Designing a minibinder against an alphaproteobacterial transposase

The chemical problem at this site was how to cover a largely nonpolar surface, spread over helices and an extended strand, while accommodating the polar groups along its edges. Hydrophobic side chains gain from leaving water, whereas backbone amides and charged groups need new partners when they do. The target was a transposase from Alphaproteobacteria, possibly a single domain of it, and the binder was an 88-residue miniprotein. All structures and binding effects described here were computed rather than measured.

Target sequence: MADIKLTRLPDRTPVKLTISIAPDLHLALVDYAAIYQQAYGDEQAITDLVPHMLAAFLASDRGFAKARDGLERRKL

Starting binder sequence: SNNIRLTYPASERDKHGKTLKEQMEDWVRYVARKNGADSEASIVKAVTDAIDKHFEEAGETPASKIAKEVTIAAMAAVARELVAKMNQ

Modelled complex:
């Protein structure tokens, strides 16, 4: 009769975003990574810089941020 | 090869519990709703136009042009995924 409550496993499933880009854009990203390294002293792989660019874009859209906050508060 | 496929880890969550991919999906839905766009072509156009306008207003540099093009490619890919999911 003992009820064993399963501990929820940590979410270890990778979540991936895949995009296809033209070779010229890929070469430009390589150049961007080199500029980033020179400006900040930190080596960053292209696979890290792209999520950073996307996150920065999303953070910069104030209309979206307001829409997210307004919707979330209304539901609470 | 002609096109390069880039795959990014997107499992980290923000303070609202959303991964980067989920945030991108929400943003695409937000833009589509704001523009009354409901087809793949109209949603991709609305997304592209919103990104173009954002970077125009910020002032274009070589670095920001790269960020713009990457952002368009990524959001268009997300938009196509969302439309495919709705049409199942």
């Amino acid at each position: 009769m003992a009820d064993i409550k399963l501990t929820r496993l940590p979410d270890r499933t990778p979540v991936k975003l895949t995009i296809s880009i033209a070779p010229d854009l890929h070469l430009a990203l390589v150049d961007y990574a080199a500029i980033y390294q020179q400006a900040y002293g930190d080596e960053q792989a292209i696979t890290d810089l792209v999520p950073h660019m996307l996150a920065a874009f999303l953070a910069s859209d104030r209309g979206f941020a307001k829409a997210r906050d307004g919707l979330e508060r209304r539901k609470l | 090869s002609n096109n390069i496929r880039l795959t990014y880890p997107a499992s980290e969550r923000d303070k609202h519990g959303k991964t980067l991919k989920e945030q991108m999906e929400d943003w695409v839905r937000y833009v589509a709703r704001k523009n009354g766009a409901d087809s793949e072509a109209s949603i991709v156009k609305a997304v592209t136009d919103a990104i173009d306008k954002h970077f125009e207003e910020a002032g274009e540099t070589p670095a920001s042009k790269i960020a713009k093009e990457v952002t368009i490619a990524a959001m268009a890919a997300v938009a196509r995924e969302l439309v495919a999911k709705m049409n199942q």

In the starting model, the binder's first strand lay against the target's strand, while its three helices covered a patch including target Leu54, Phe57, Leu58 and Phe64. Each step made one substitution in the current lead, meaning the best design up to that point.

Modeling suggested that, upon Asn3Ile in the first step, the binder retained its affinity. Asn3, in the loop before the binder's strand, had only grazed target Ser20 and Ile21, and isoleucine grazed Ser20 alone. With so little surface engaged, a more hydrophobic side chain probably had little to gain. The starting design remained the current lead.

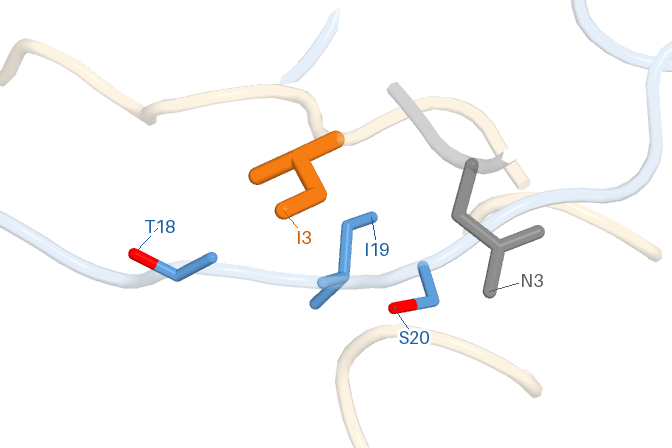
Asn3Ile near target Thr18, Ile19 and Ser20, with the old binder laid onto the new pose and, as in all close-ups, the old side chain gray, the new one orange and target residues blue. Dashes in these pictures mark polar contacts in a single prediction; a bond that most other predictions lack is treated as absent in the text.

The second step was Tyr30Ile, and the predicted verdict was neutral for binding. In the binder's first helix, Tyr30 had rested against target Gly63, Phe64 and Ala67. The shorter isoleucine kept Phe64 and Ala67 but no longer reached Gly63, so an aromatic ring seemed dispensable here.

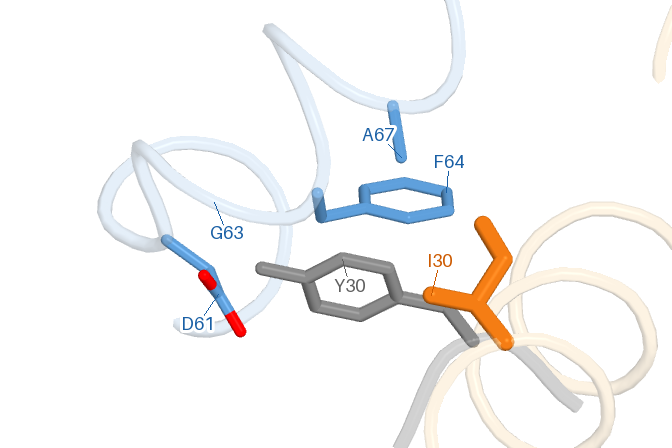
Tyr30Ile with target Asp61, Gly63, Phe64 and Ala67.

The Tyr30Phe variant was predicted to bind no differently from the current lead. Phenylalanine, which is tyrosine without the hydroxyl, preserved the contacts with target Gly63, Phe64 and Ala67. Together, the two variants suggested that this position supplied nonpolar surface without needing a particular shape.

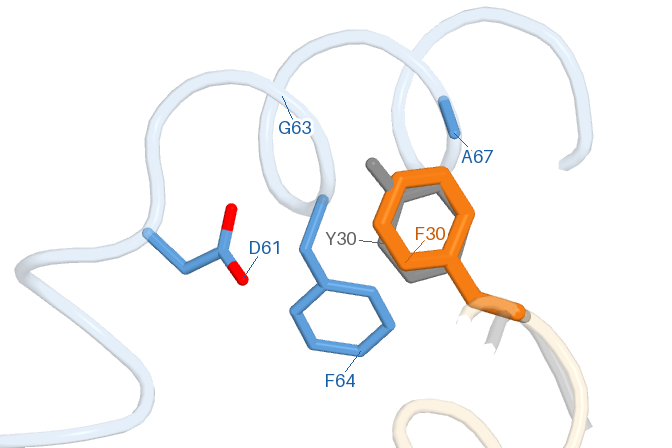
Tyr30Phe with target Asp61, Gly63, Phe64 and Ala67.

With Ala73Val, computed binding stayed put. Ala73, in the binder's third helix, had brushed target Ile19, Ser20 and Ile21. Valine exchanged Ile19 for Leu25, but its contacts remained just as tenuous.

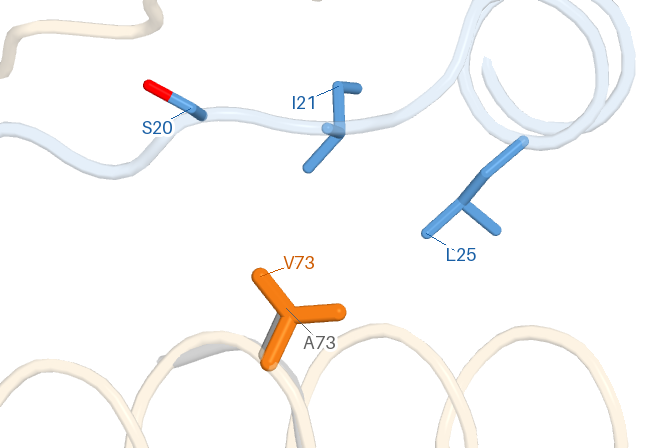
Ala73Val with target Ser20, Ile21 and Leu25.

Upon Ala63Lys, the modeled binder kept its affinity. Both the old and new residues, near the start of the third helix, leaned on target Tyr32. Lysine can lay its methylene groups against a ring while leaving its charge in water, which may explain the tolerance.

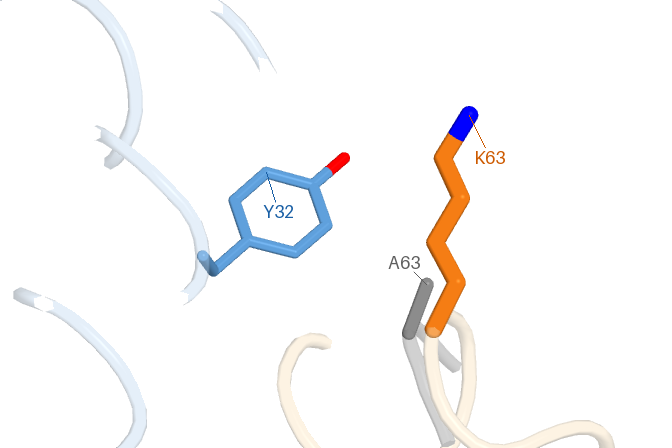
Ala63Lys with target Tyr32.

For His54Met, the predicted effect on binding was neutral. His54, in the binder's second helix, had contacted target Phe57 and Ser60 and formed a hydrogen bond to the serine. Methionine gave up that bond, stayed against Phe57 and reached Asp61. A hydrogen bond that competes with water is often worth little, and that may have applied here.

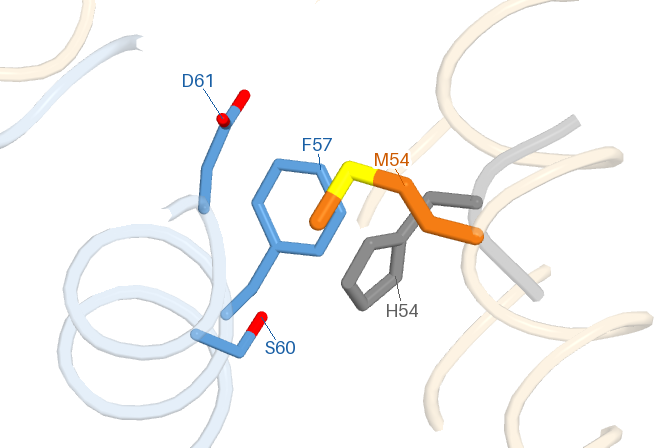
His54Met with target Phe57, Ser60 and Asp61.

The Asn3Val variant was expected to bind about as well as the current lead. Valine settled against target Ser20, where asparagine had only skimmed Ser20 and Ile21. As with isoleucine, a branched hydrocarbon at this peripheral position offered no evident advantage.

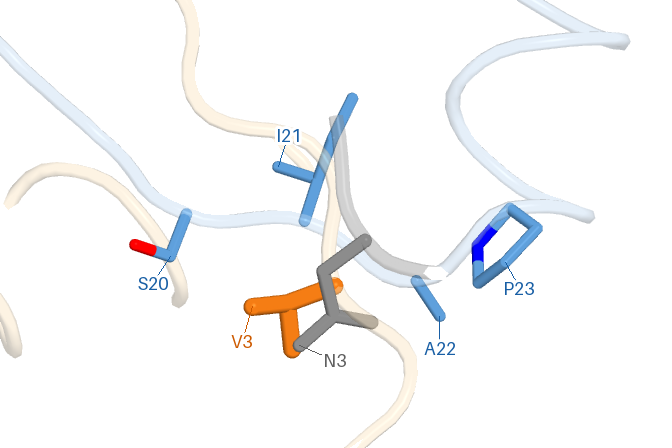
Asn3Val with target Ser20, Ile21, Ala22 and Pro23.

Ala74Trp left predicted binding where it was. Ala74, in the third helix, had sat against target Ile19 and Leu54, and the large indole added Leu17 and Val50. However, binder Glu69 and Val70 both lost contact with target Leu25. The gain in one place may have been canceled by the loss nearby, so a substitution has to be judged across the whole interface.

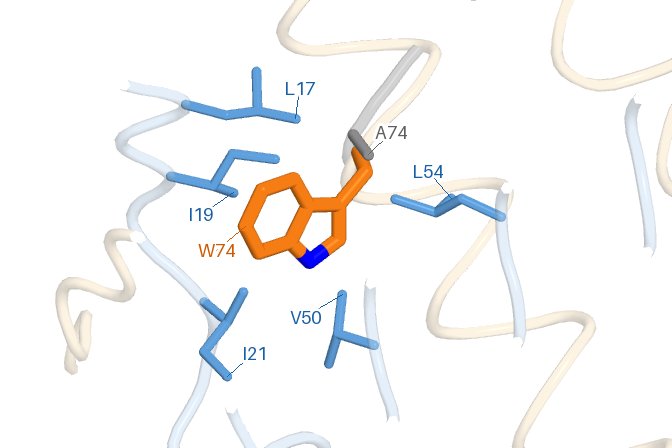
Ala74Trp with target Leu17, Ile19, Ile21, Val50 and Leu54.

Modeling indicated that affinity was also retained upon Asp26Val. Aspartate and valine each lay against target Phe64 from the binder's first helix. Removing a charge beside an aromatic ring can help, but the carboxylate may already have been adequately solvated.

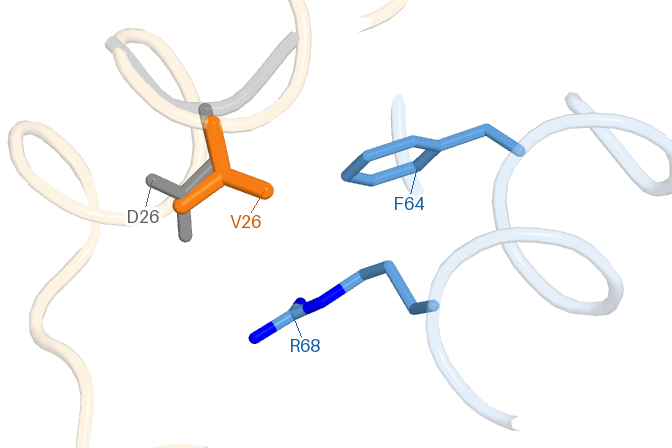
Asp26Val with target Phe64 and Arg68.

The next substitution, Ala73Tyr, was scored by the modeling as neutral for binding. Tyrosine made firm contact with target Ser20, Ile21 and Leu25, replacing alanine's faint contacts along the target's strand. Yet it fared no better than valine had, and the contacts did not explain why. None of the substitutions so far was carried forward.

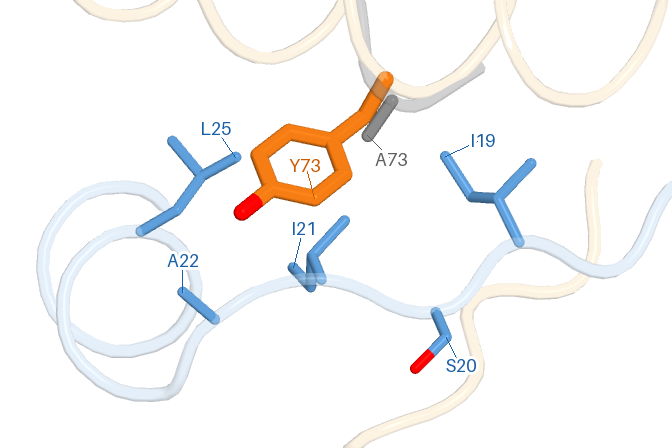
Ala73Tyr with target Ile19, Ser20, Ile21, Ala22 and Leu25.

The Ser11Ala variant was predicted to match the current lead in binding. Ser11, in the loop after the binder's strand, had no consistent contact with the target, and alanine just reached Val15. Binder Asn3 also moved against target Ile21, but these adjustments were apparently too small to matter.

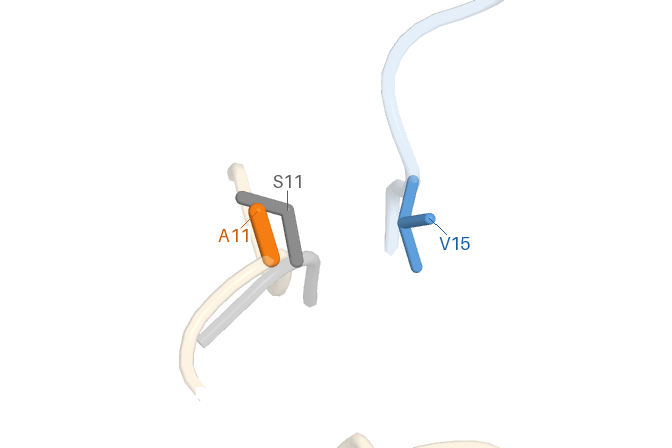
Ser11Ala with target Val15.

With Ala10Leu, predicted binding went up. Ala10, just beyond the binder's strand, had hardly touched target Val15. Leucine nestled against target Leu17 and Pro51, and its backbone formed a hydrogen bond with that of Val15. Binder Ser11 and Lys21 gained hydrogen bonds to the backbone of target Val15 and Lys16, respectively, and Asn3 closed against Ile21.

A plausible reading was that leucine anchored the loop on a nonpolar patch, holding it where the target's backbone could find partners. The gain came despite the loss of binder Asp14's salt bridge to target Arg68, His16's contact with that arginine and Ala74's contact with Ile19. The Ala10Leu design became the current lead.

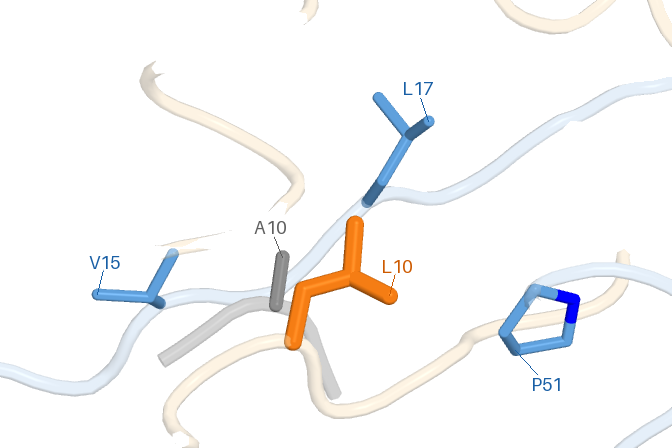
Ala10Leu with target Val15, Leu17 and Pro51.

Modeling suggested that, upon Tyr8Leu, the binder gained affinity. Tyr8, in the binder's strand, had paired its backbone with target Leu17 and set its ring against Ile19, Val50 and Pro51. Leucine kept the pairing and the Ile19 and Val50 contacts but released Pro51. Meanwhile, binder Leu6 came against target Ile19 and Ile46, and Pro9 against Thr47.

The smaller, still hydrophobic side chain may have let the strand seat more closely. That apparently outweighed the loss of binder Ser11's hydrogen bond, Met24's contact with target Leu17 and Ala63's contact with Tyr32. The current lead now carried both Ala10Leu and Tyr8Leu.

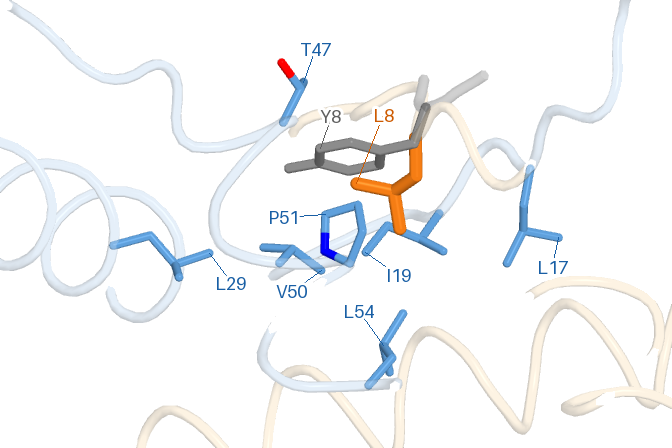
Tyr8Leu with target Leu17, Ile19, Leu29, Thr47, Val50, Pro51 and Leu54.

For Trp27Tyr, the computed verdict was neutral for binding. Trp27, in the first helix, had lain against target Phe57, Leu58 and Phe64 while donating a hydrogen bond to Asp61. Tyrosine kept the nonpolar contacts without that bond, suggesting that covering the patch mattered more than the polar link.

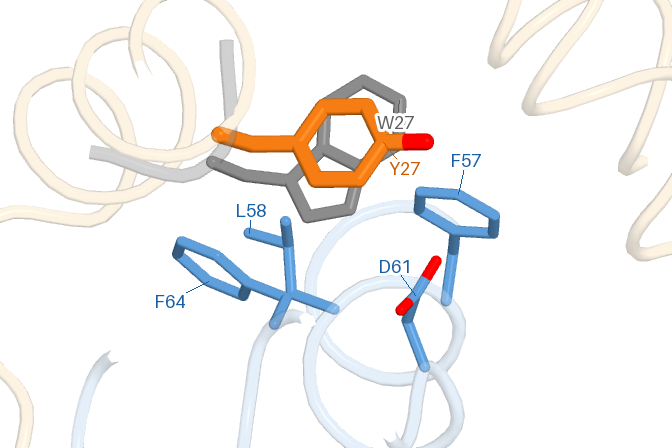
Trp27Tyr with target Phe57, Leu58, Asp61 and Phe64.

The Lys65Asn variant was no different from the current lead in predicted binding. Neither residue at this position in the third helix made a lasting contact with the target, so removing the charge presumably had little bearing on the interface.

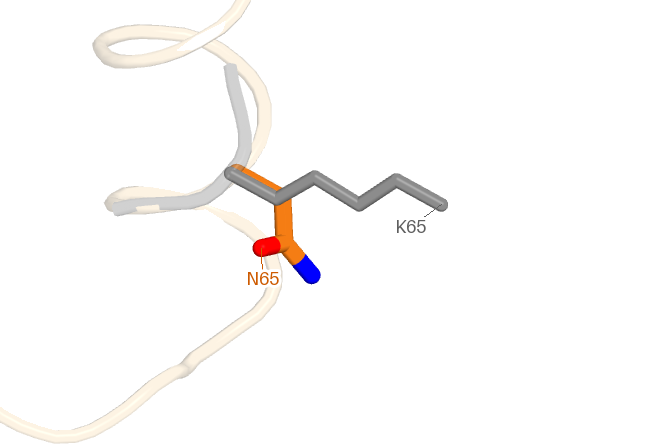
Lys65Asn, with no target residue close enough to be drawn.

With Leu20Val, modeled binding held steady. Leu20, in the first helix, had pressed against target Pro51 and Ala55, whereas the shorter valine only brushed these residues, Leu54 and Leu58. The contacts gave no clear reason why the looser fit went unpenalized. The current lead still carried only Ala10Leu and Tyr8Leu.

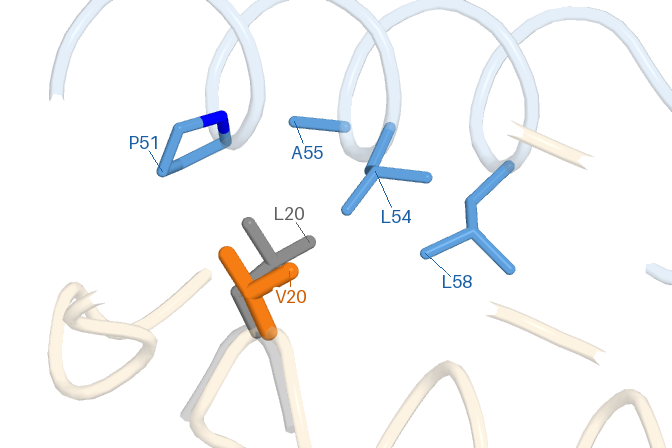
Leu20Val with target Pro51, Leu54, Ala55 and Leu58.

Modeling suggested that, upon Leu8Arg, the binder lost a great deal of affinity. Leu8 had paired with the backbone of target Leu17 and fitted against Ile19 and Val50, but arginine held no stable contact. Binder Ile4 and Leu6 also lost their backbone hydrogen bonds to target Ile21 and Ile19. Binder Asn2 now paired with Ile21 and touched His26, while Asn3 left Ile21 for Thr18, implying that the strand had slipped out of register.

The likely cause was the cost of burying a charge among hydrocarbons. This site had accommodated tyrosine and favored leucine, both uncharged, whereas arginine seemed to pull the strand from its place. The substitution was discarded.

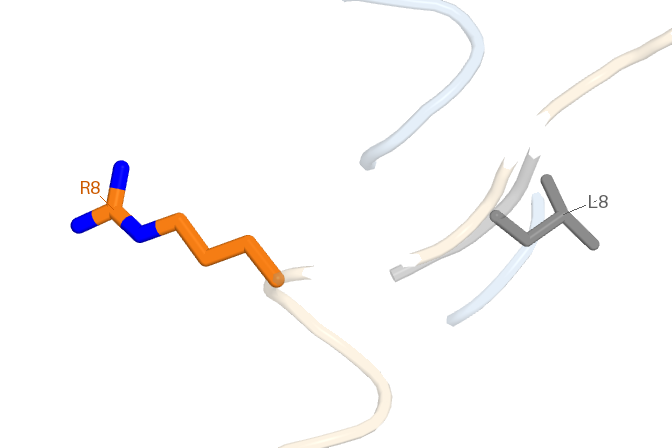
Leu8Arg, with the old binder laid onto the new pose and no target residue close enough to be drawn.

The best design overall combined Ala10Leu and Tyr8Leu. It was predicted to bind far better than the starting design, and its interface was modeled with confidence. The salt bridge from binder Asp14 to target Arg68 was present again in this model.

Final binder sequence: SNNIRLTLPLSERDKHGKTLKEQMEDWVRYVARKNGADSEASIVKAVTDAIDKHFEEAGETPASKIAKEVTIAAMAAVARELVAKMNQ

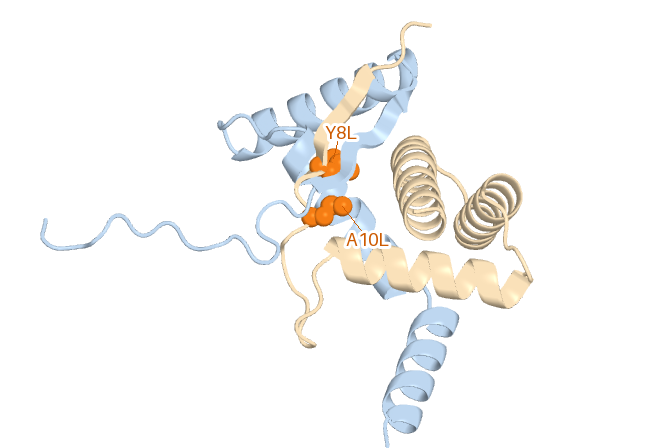
The whole final complex, with the target pale blue, the binder pale orange and the side chains that differ from the start shown as orange spheres.

For this target, the predictions favored a binder strand held in register, with the backbones of Ile4, Leu6, Leu8 and Leu10 bonded to target Ile21, Ile19, Leu17 and Val15, respectively. Binder position 8 did best with a medium-sized aliphatic side chain against target Ile19 and Val50, and position 10 with one long enough to reach Leu17 and Pro51.

The helices provided broad nonpolar cover. Binder positions 27 and 30 accepted alternative aromatic side chains around target Phe64, and position 30 an aliphatic one too. Binder Ile51, Phe55, Thr71 and Met75 surrounded target Phe57, although they were never varied. The substitutions tried at binder positions 3, 26, 63, 73 and 74 brought no predicted benefit, even when they added contacts. Above all, the predictions argued against placing a charged side chain such as arginine at position 8, or otherwise disturbing the strand pairing.